The target is the ribonuclease VapC from Alphaproteobacteria.

Target sequence: MIAADTSAVLHFLHGFDGPSRPAVRQALRDERLVLPPLVLTELLSAPSPESDLDGLLAAAPLVPVIDGYWERAALNRRALAMRGLKARLADALIAQSCIDAGIPLISGDPDFRHFAAHCGLKLAQ

Starting minibinder sequence: MTPEEEEKLVRNNIEVMAYFHPQLSDEEAERLVREAFRKGKAQGGDVEAAFLREKDKVSKALRAQ

Modelled complex:
Amino acid sequence: MIAADTSAVLHFLHGFDGPSRPAVRQALRDERLVLPPLVLTELLSAPSPESDLDGLLAAAPLVPVIDGYWERAALNRRALAMRGLKARLADALIAQSCIDAGIPLISGDPDFRHFAAHCGLKLAQ
Amino acid sequence: MTPEEEEKLVRNNIEVMAYFHPQLSDEEAERLVREAFRKGKAQGGDVEAAFLREKDKVSKALRAQ
């Protein structure tokens, strides 16, 4: 199983080139793609949602929310902030889904490197 | 966009169309995506945005079938 963040999913759906596109395509073809729940919210809240989004959501199950998820995300976000590192709430919630499940994240957002360095996030790209 | 960038965008979207609409032949997926690109480019504004709107209309129509 492998997760993708919101921008990696959108870049795939729009056909934009980038380092994440091959990984998302392969994860879909292998039926291994999963989505952090926060990513579902971000995709569905876009002002003009893609019609193919329904097909993607049918192909990619959600990562489950397990006991303590919210508290662990909060503690990891605070730990990064105390180090002077950027840690947006949305990124902390996305990262925590992957940390809790022990799965890597496909993302082009460099801020996830802080969660990889200090919080146990695995990065696929 | 250069013609090379346009072609890459089009070919990537042919792959996306084929993935989500497996009932289409390869020829039909290409035809539909290239027609959406032609329509979007003819609108005279942001080519990427107009293309993606035209492609989305095609995807919606296919789902309604």
């Amino acid at each position: 199983m492998i997760a993708a963040d919101t921008s990696a999913v959108l870049h795939f759906l729009h056909g934009f080139d980038g380092p994440s596109r091959p990984a998302v395509r392969q994860a879909l073809r292998d039926e291994r793609l999963v989505l952090p729940p926060l990513v579902l919210t971000e995709l569905l809240s876009a002002p003009s949602p893609e019609s193919d989004l329904d097909g993607l959501l049918a192909a990619a199950p959600l990562v489950p929310v397990i006991d303590g998820y919210w508290e662990r995300a909060a503690l990891n976000r605070r730990a990064l902030a105390m180090r002077g590192l950027k840690a947006r709430l949305a990124d902390a919630l996305i990262a925590q889904s992957c940390i809790d499940a022990g799965i890597p994240l496909i993302s082009g957002d460099p801020d996830f490197r802080h969660f990889a360095a200090h919080c146990g996030l695995k990065l696929a790209q | 966009m250069t013609p090379e960038e346009e072609e890459k965008l089009v070919r990537n979207n042919i792959e996306v169309m084929a993935y989500f609409h497996p009932q289409l032949s390869d020829e039909e997926a290409e035809r539909l995506v290239r027609e959406a690109f032609r329509k979007g480019k003819a609108q005279g504004g942001d080519v990427e945005a107009a293309f993606l709107r035209e492609k989305d209309k095609v995807s919606k129509a296919l789902r309604a079938q």

All structures and binding changes described here are computational predictions, not experimental observations.

The first trial is Phe20→Trp, in helix 1 of the binder. The phenylalanine rests against target Phe12, Leu13, Asp52, Gly55 and Leu56, a largely hydrophobic patch. The variant ranks far lower, so the starting sequence remains the working design. Tryptophan reaches most of the same residues but loses Phe12, and its larger ring is probably too bulky to settle into this site.

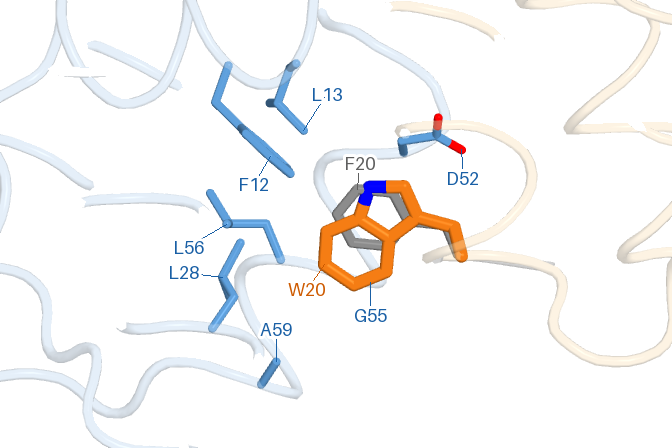
Phe20→Trp near target Phe12, Leu13 and Leu56, with the old side chain in gray, the new one in orange and target residues in blue. Here and below, any dashes link polar atoms that lie close in one sampled model; the text goes by what most predictions agree on, which may be fewer bonds.

Leu52→Met changes a binder residue in helix 3 that lies against target His14 and Phe16. Predicted affinity is lower, and leucine stays. Methionine holds on to His14 but not Phe16, which suggests that the branched leucine fits this pair of rings better than a flexible, unbranched chain.

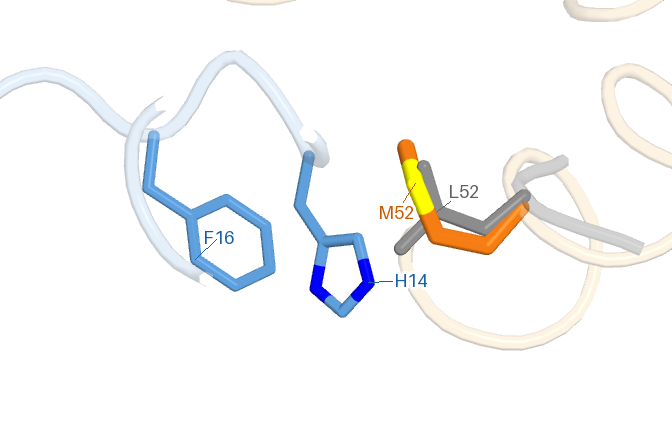
Leu52→Met beside target His14 and Phe16.

Back in helix 1, Val16→Tyr replaces a small side chain that touches target Phe12. The calculation strongly disfavors the swap, and it is dropped. No reliable binding geometry emerges, perhaps because a tyrosine ring needs more room than valine leaves between the two proteins.

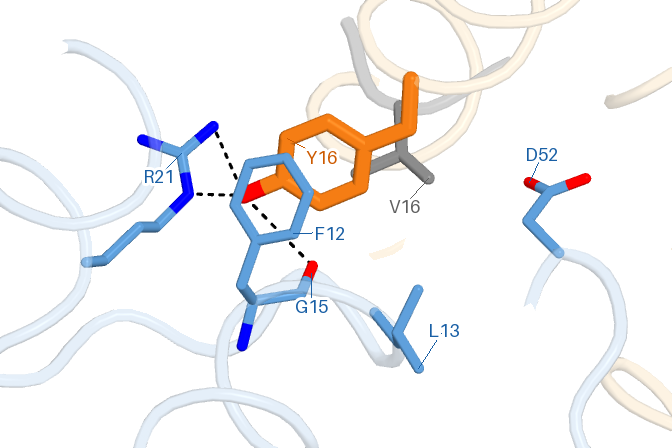
Val16→Tyr with target Phe12, Leu13, Gly15, Arg21 and Asp52.

Asp56→Asn neutralizes a helix 3 residue that hydrogen bonds to the backbone and side chain of target Ser51 and sits near the like charge of target Glu50. The ranking is essentially unchanged, and aspartate is retained. Asparagine still bonds to Ser51 and packs against it, while binder Ser59 loses its hydrogen bond to target Asp52. Any relief of repulsion may be small or offset by that loss.

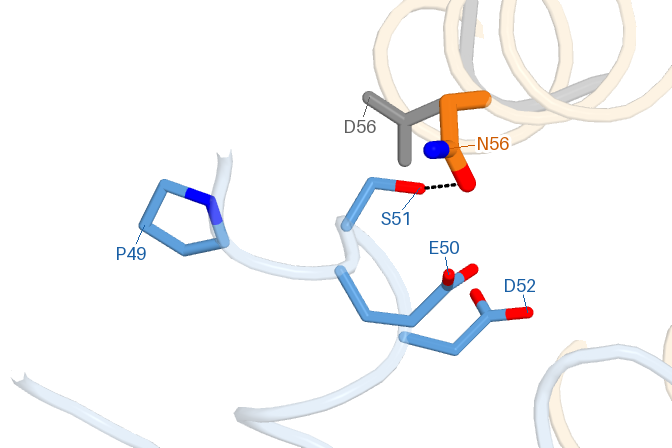
Asp56→Asn beside the target loop from Pro49 to Asp52.

Glu15→Arg reverses the charge of a helix 1 residue that forms salt bridges with target Arg21 and Arg25. This is expected to hurt badly and is not kept. The binder can no longer be placed with confidence. The likely cause is that a positive side chain now faces the target's arginines, turning attraction into repulsion.

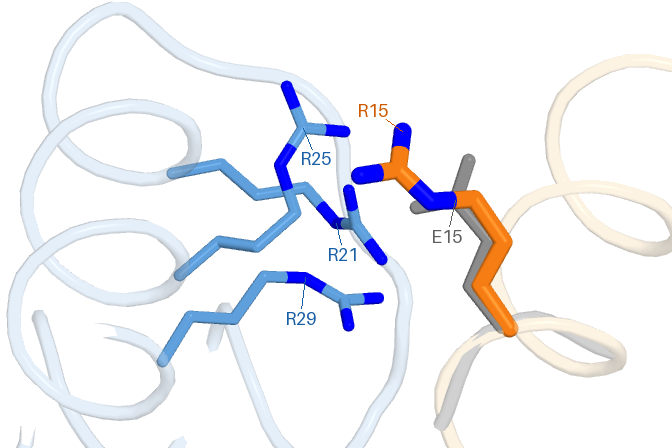
Glu15→Arg overlaid on the working design's pose, with target Arg21, Arg25 and Arg29.

Phe20→Glu/Arg63→Lys alters both the binder's ring on the hydrophobic patch and a helix 3 arginine, which forms a salt bridge with target Asp52 and a hydrogen bond to the backbone of target Ser51. Predicted affinity is much lower, and the pair is discarded. The binding geometry is uncertain. Burying a carboxylate near target Asp52 is a plausible cause, although the trial does not separate the swaps.

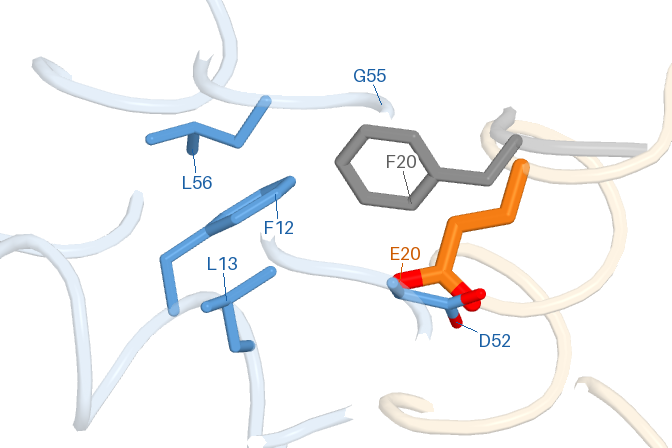
Phe20→Glu overlaid on the working design's pose, with target Phe12, Leu13, Asp52 and Leu56.

Phe20→Leu puts a smaller hydrophobic group where the binder's ring spans target Phe12, Leu13, Asp52, Gly55 and Leu56. The calculation has no clear preference, so phenylalanine stays. Leucine touches only Asp52 and Gly55. Apparently the ring's full reach is dispensable, provided the replacement is nonpolar and fits.

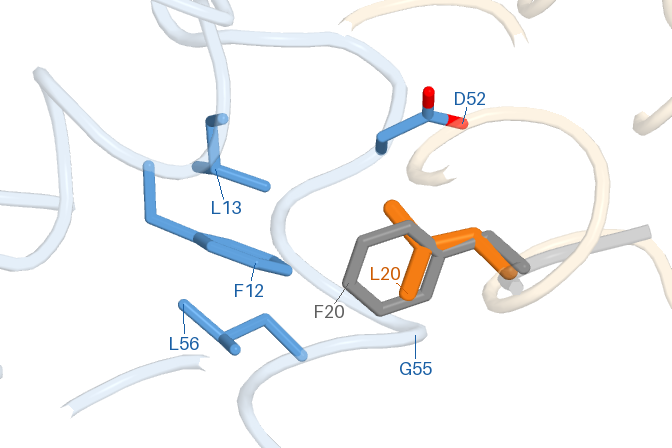
Phe20→Leu with target Phe12, Leu13, Asp52, Gly55 and Leu56.

In helix 1, Asn12→Thr changes a residue that nestles against target Gly15 and Arg21. Its side chain hydrogen bonds to the Gly15 backbone, and its own backbone bonds to Arg21. The modelled interface deteriorates sharply, and the swap is set aside. There is no dependable pose to inspect, but the shorter, branched threonine may be unable to reach Gly15 in the same way.

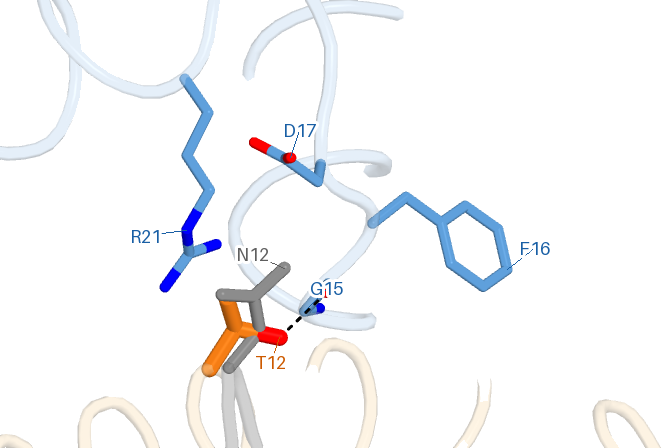
Asn12→Thr near target Gly15, Phe16, Asp17 and Arg21.

Asn12→His places a polar ring at the same binder position, in place of the amide that bonds to target Gly15. It ranks far below the working design, and asparagine is kept. The placement is again uncertain. Since histidine can also form hydrogen bonds, the site seems to depend on asparagine's particular size and shape.

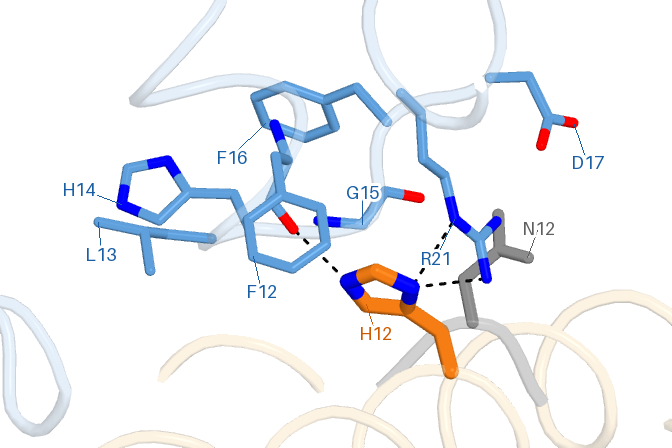
Asn12→His with target Phe12 through Asp17 and Arg21.

Asn13→Phe/Glu15→Trp brings two aromatic residues into helix 1. Binder Asn13 hydrogen bonds to the backbone of target His14, while Glu15 pairs with target Arg21 and Arg25. The combination is heavily disfavored by the calculation and goes no further. It yields no trustworthy pose. Both swaps trade a polar group for bulk, and either or both could be responsible.

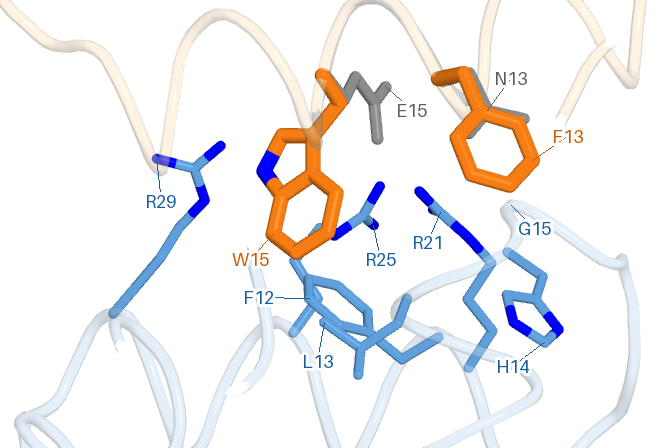
Asn13→Phe/Glu15→Trp overlaid on the working design's pose, with target His14, Arg21 and Arg25.

Glu48→Ala trims a helix 3 residue that only grazes target Phe16. The swap is expected to help, and this variant becomes the working design. Alanine makes just as little contact with Phe16, but elsewhere binder Lys55 gains a salt bridge to target Asp52 and binder Ser59 a hydrogen bond to target Ser51. The benefit looks indirect, perhaps through a small shift of helix 3, since alanine suits helices well.

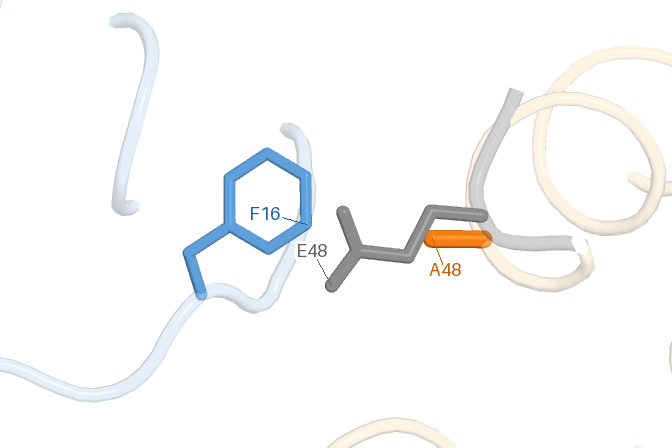
Glu48→Ala beside target Phe16.

On that background, Glu15→Pro/Lys55→His replaces the binder's salt bridge partners for target Arg21 and Arg25 and for target Asp52, respectively. Predicted affinity falls steeply, and neither swap is carried forward. The complex has no well-defined arrangement. Proline removes the negative charge and may distort helix 1, while histidine is mostly uncharged at neutral pH, but their separate effects are unknown.

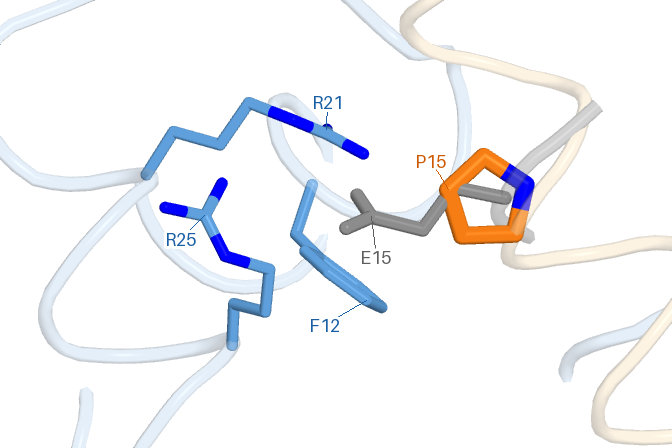
Glu15→Pro overlaid on the working design's pose, with target Phe12, Arg21 and Arg25.

Val16→Ile/Asp56→Tyr enlarges two binder residues. The valine touches target Phe12, and the aspartate now lies against target Pro49 as well as bonding to target Ser51. The pair ranks lower and is dropped. Isoleucine still meets Phe12, and tyrosine leans on Pro49 and Ser51 without the hydrogen bonds, while binder Asn12 gains a bond to target Asp17. Extra bulk at either position could account for the decline.

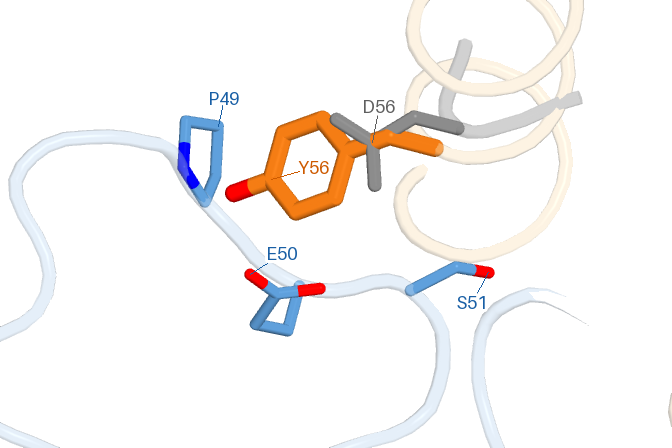
Asp56→Tyr with target Pro49, Glu50 and Ser51.

Glu15→Asp/Arg63→Lys preserves both charges. Binder Glu15 pairs with target Arg21 and Arg25, and binder Arg63 engages target Asp52 and the Ser51 backbone. Predicted affinity is higher, so both swaps enter the working design. Aspartate keeps the salt bridges to the arginines, whereas lysine keeps only the backbone bond. Binder Tyr19 also loses its bond to the backbone of target Leu28, and the links gained with Glu48→Ala disappear. These contacts do not explain the gain, and neither swap can be credited alone.

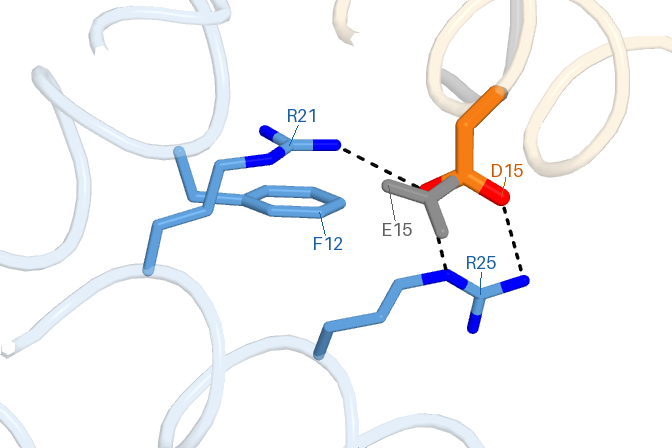
Glu15→Asp with target Phe12, Arg21 and Arg25.

Asp56→Ser shortens the helix 3 side chain that hydrogen bonds to target Ser51. The variant ranks about level with the working design, which stays as it is. Serine hardly reaches Ser51, and binder Ser59 lets go of target Asp52. Meanwhile target Arg29 gains a salt bridge with binder Asp15 and contact with binder Tyr19, so the gains and losses may cancel.

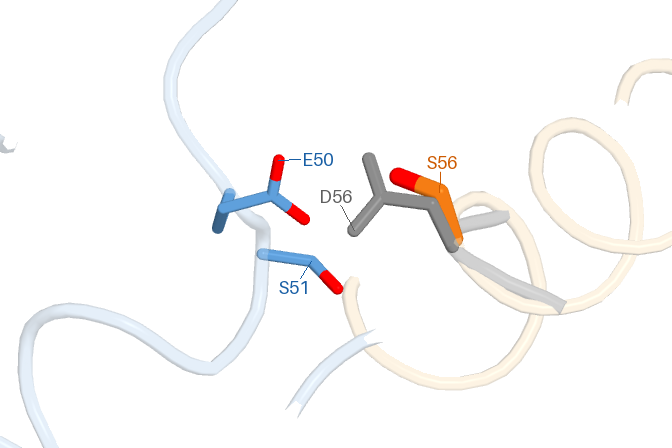
Asp56→Ser beside target Glu50 and Ser51.

Lys8→Glu reverses the charge of a helix 1 residue lying against target Asp17. The modelled interface deteriorates, and the swap is not adopted. Glutamate still touches Asp17 but brings a second negative charge close to it, so repulsion is the likely cost.

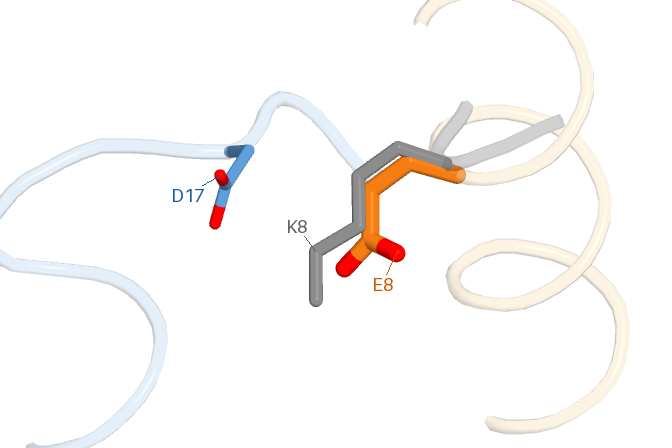
Lys8→Glu beside target Asp17.

Phe20→Arg puts a long, positive side chain where the binder's ring meets target Phe12, Leu13, Asp52, Gly55 and Leu56. The swap is expected to hurt severely, so phenylalanine remains. The model cannot settle on a binding arrangement. Although target Asp52 offers an opposite charge, the mostly nonpolar surroundings probably make arginine costly to bury.

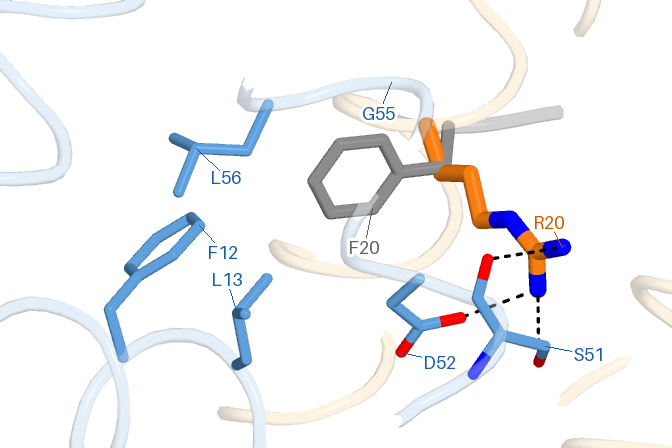
Phe20→Arg with target Phe12, Leu13, Asp52 and Leu56.

Lys8→Thr exchanges the binder lysine next to target Asp17 for a short, neutral residue. The calculation favors it, and it joins the working design. Threonine maintains contact with Asp17, while binder Asp15 adds a salt bridge to target Arg29 and binder Tyr19 settles against that arginine. A compact side chain may let helix 1 sit better, though the same Arg29 contacts bring no net gain with Asp56→Ser.

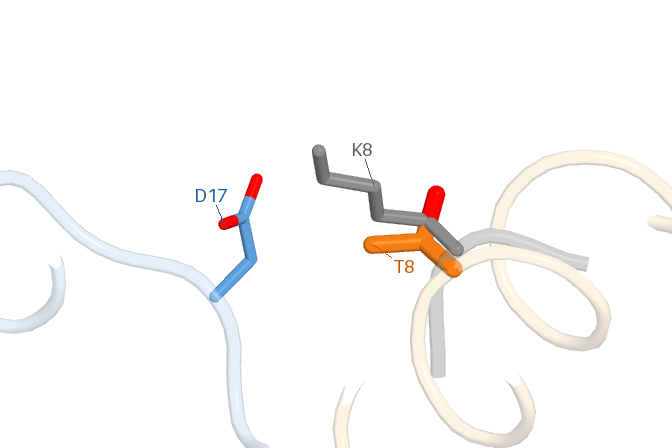
Lys8→Thr beside target Asp17.

Ala48→Val enlarges the helix 3 residue that just brushes target Phe16. Predicted affinity is about the same, and alanine is kept. Valine does rest against the Phe16 ring, but this peripheral contact may be worth little, or may be offset by valine's weaker tendency to form helices.

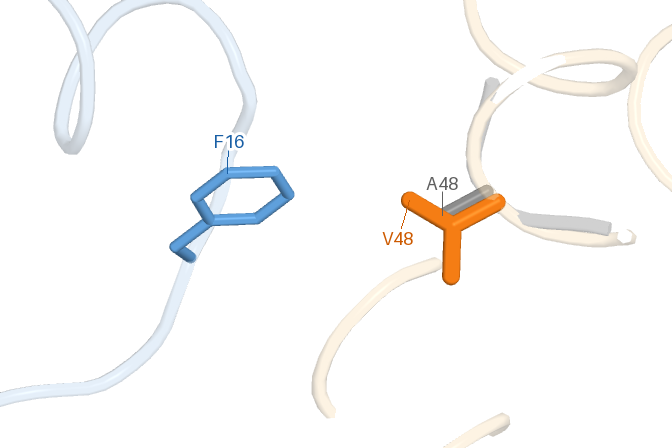
Ala48→Val beside target Phe16.

The best design overall carries Lys8→Thr/Glu15→Asp/Glu48→Ala/Arg63→Lys. It ranks far higher than the starting sequence, and its interface is predicted with confidence.

Final minibinder sequence: MTPEEEETLVRNNIDVMAYFHPQLSDEEAERLVREAFRKGKAQGGDVAAAFLREKDKVSKALKAQ

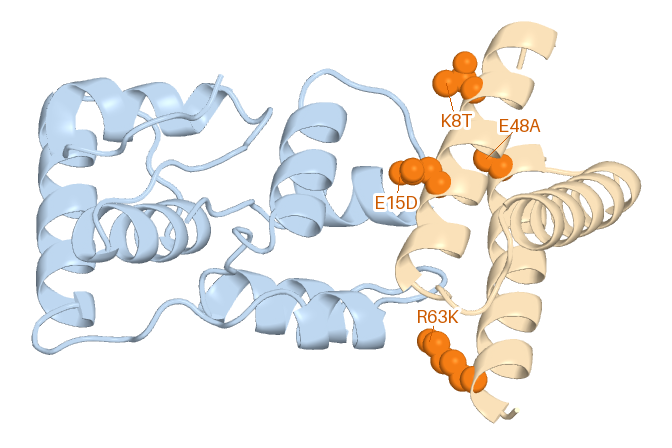
The final complex, with the target in pale blue, the binder in pale orange and side chains that differ from the start as orange spheres.

Against this target, the predictions favor a binder anchored by helix 1. They call for an acidic residue at binder position 15, where the final aspartate pairs with target Arg21, Arg25 and Arg29, and for asparagine at 12 to bond to the backbone of target Gly15. The hydrophobic patch around target Phe12 is suited by a small valine at binder position 16 and phenylalanine or leucine at 20. Next to target Asp17, the short, neutral threonine is preferred at position 8.

On helix 3, the model favors leucine at 52 against target His14 and Phe16, and a small nonpolar residue at 48. Aspartate, asparagine and serine fare similarly at binder position 56, beside target Ser51. The predictions argue against a charge or a tryptophan at binder position 20, a bulky ring at 16, threonine or histidine at 12, loss of the negative charge at 15, and an acid at 8.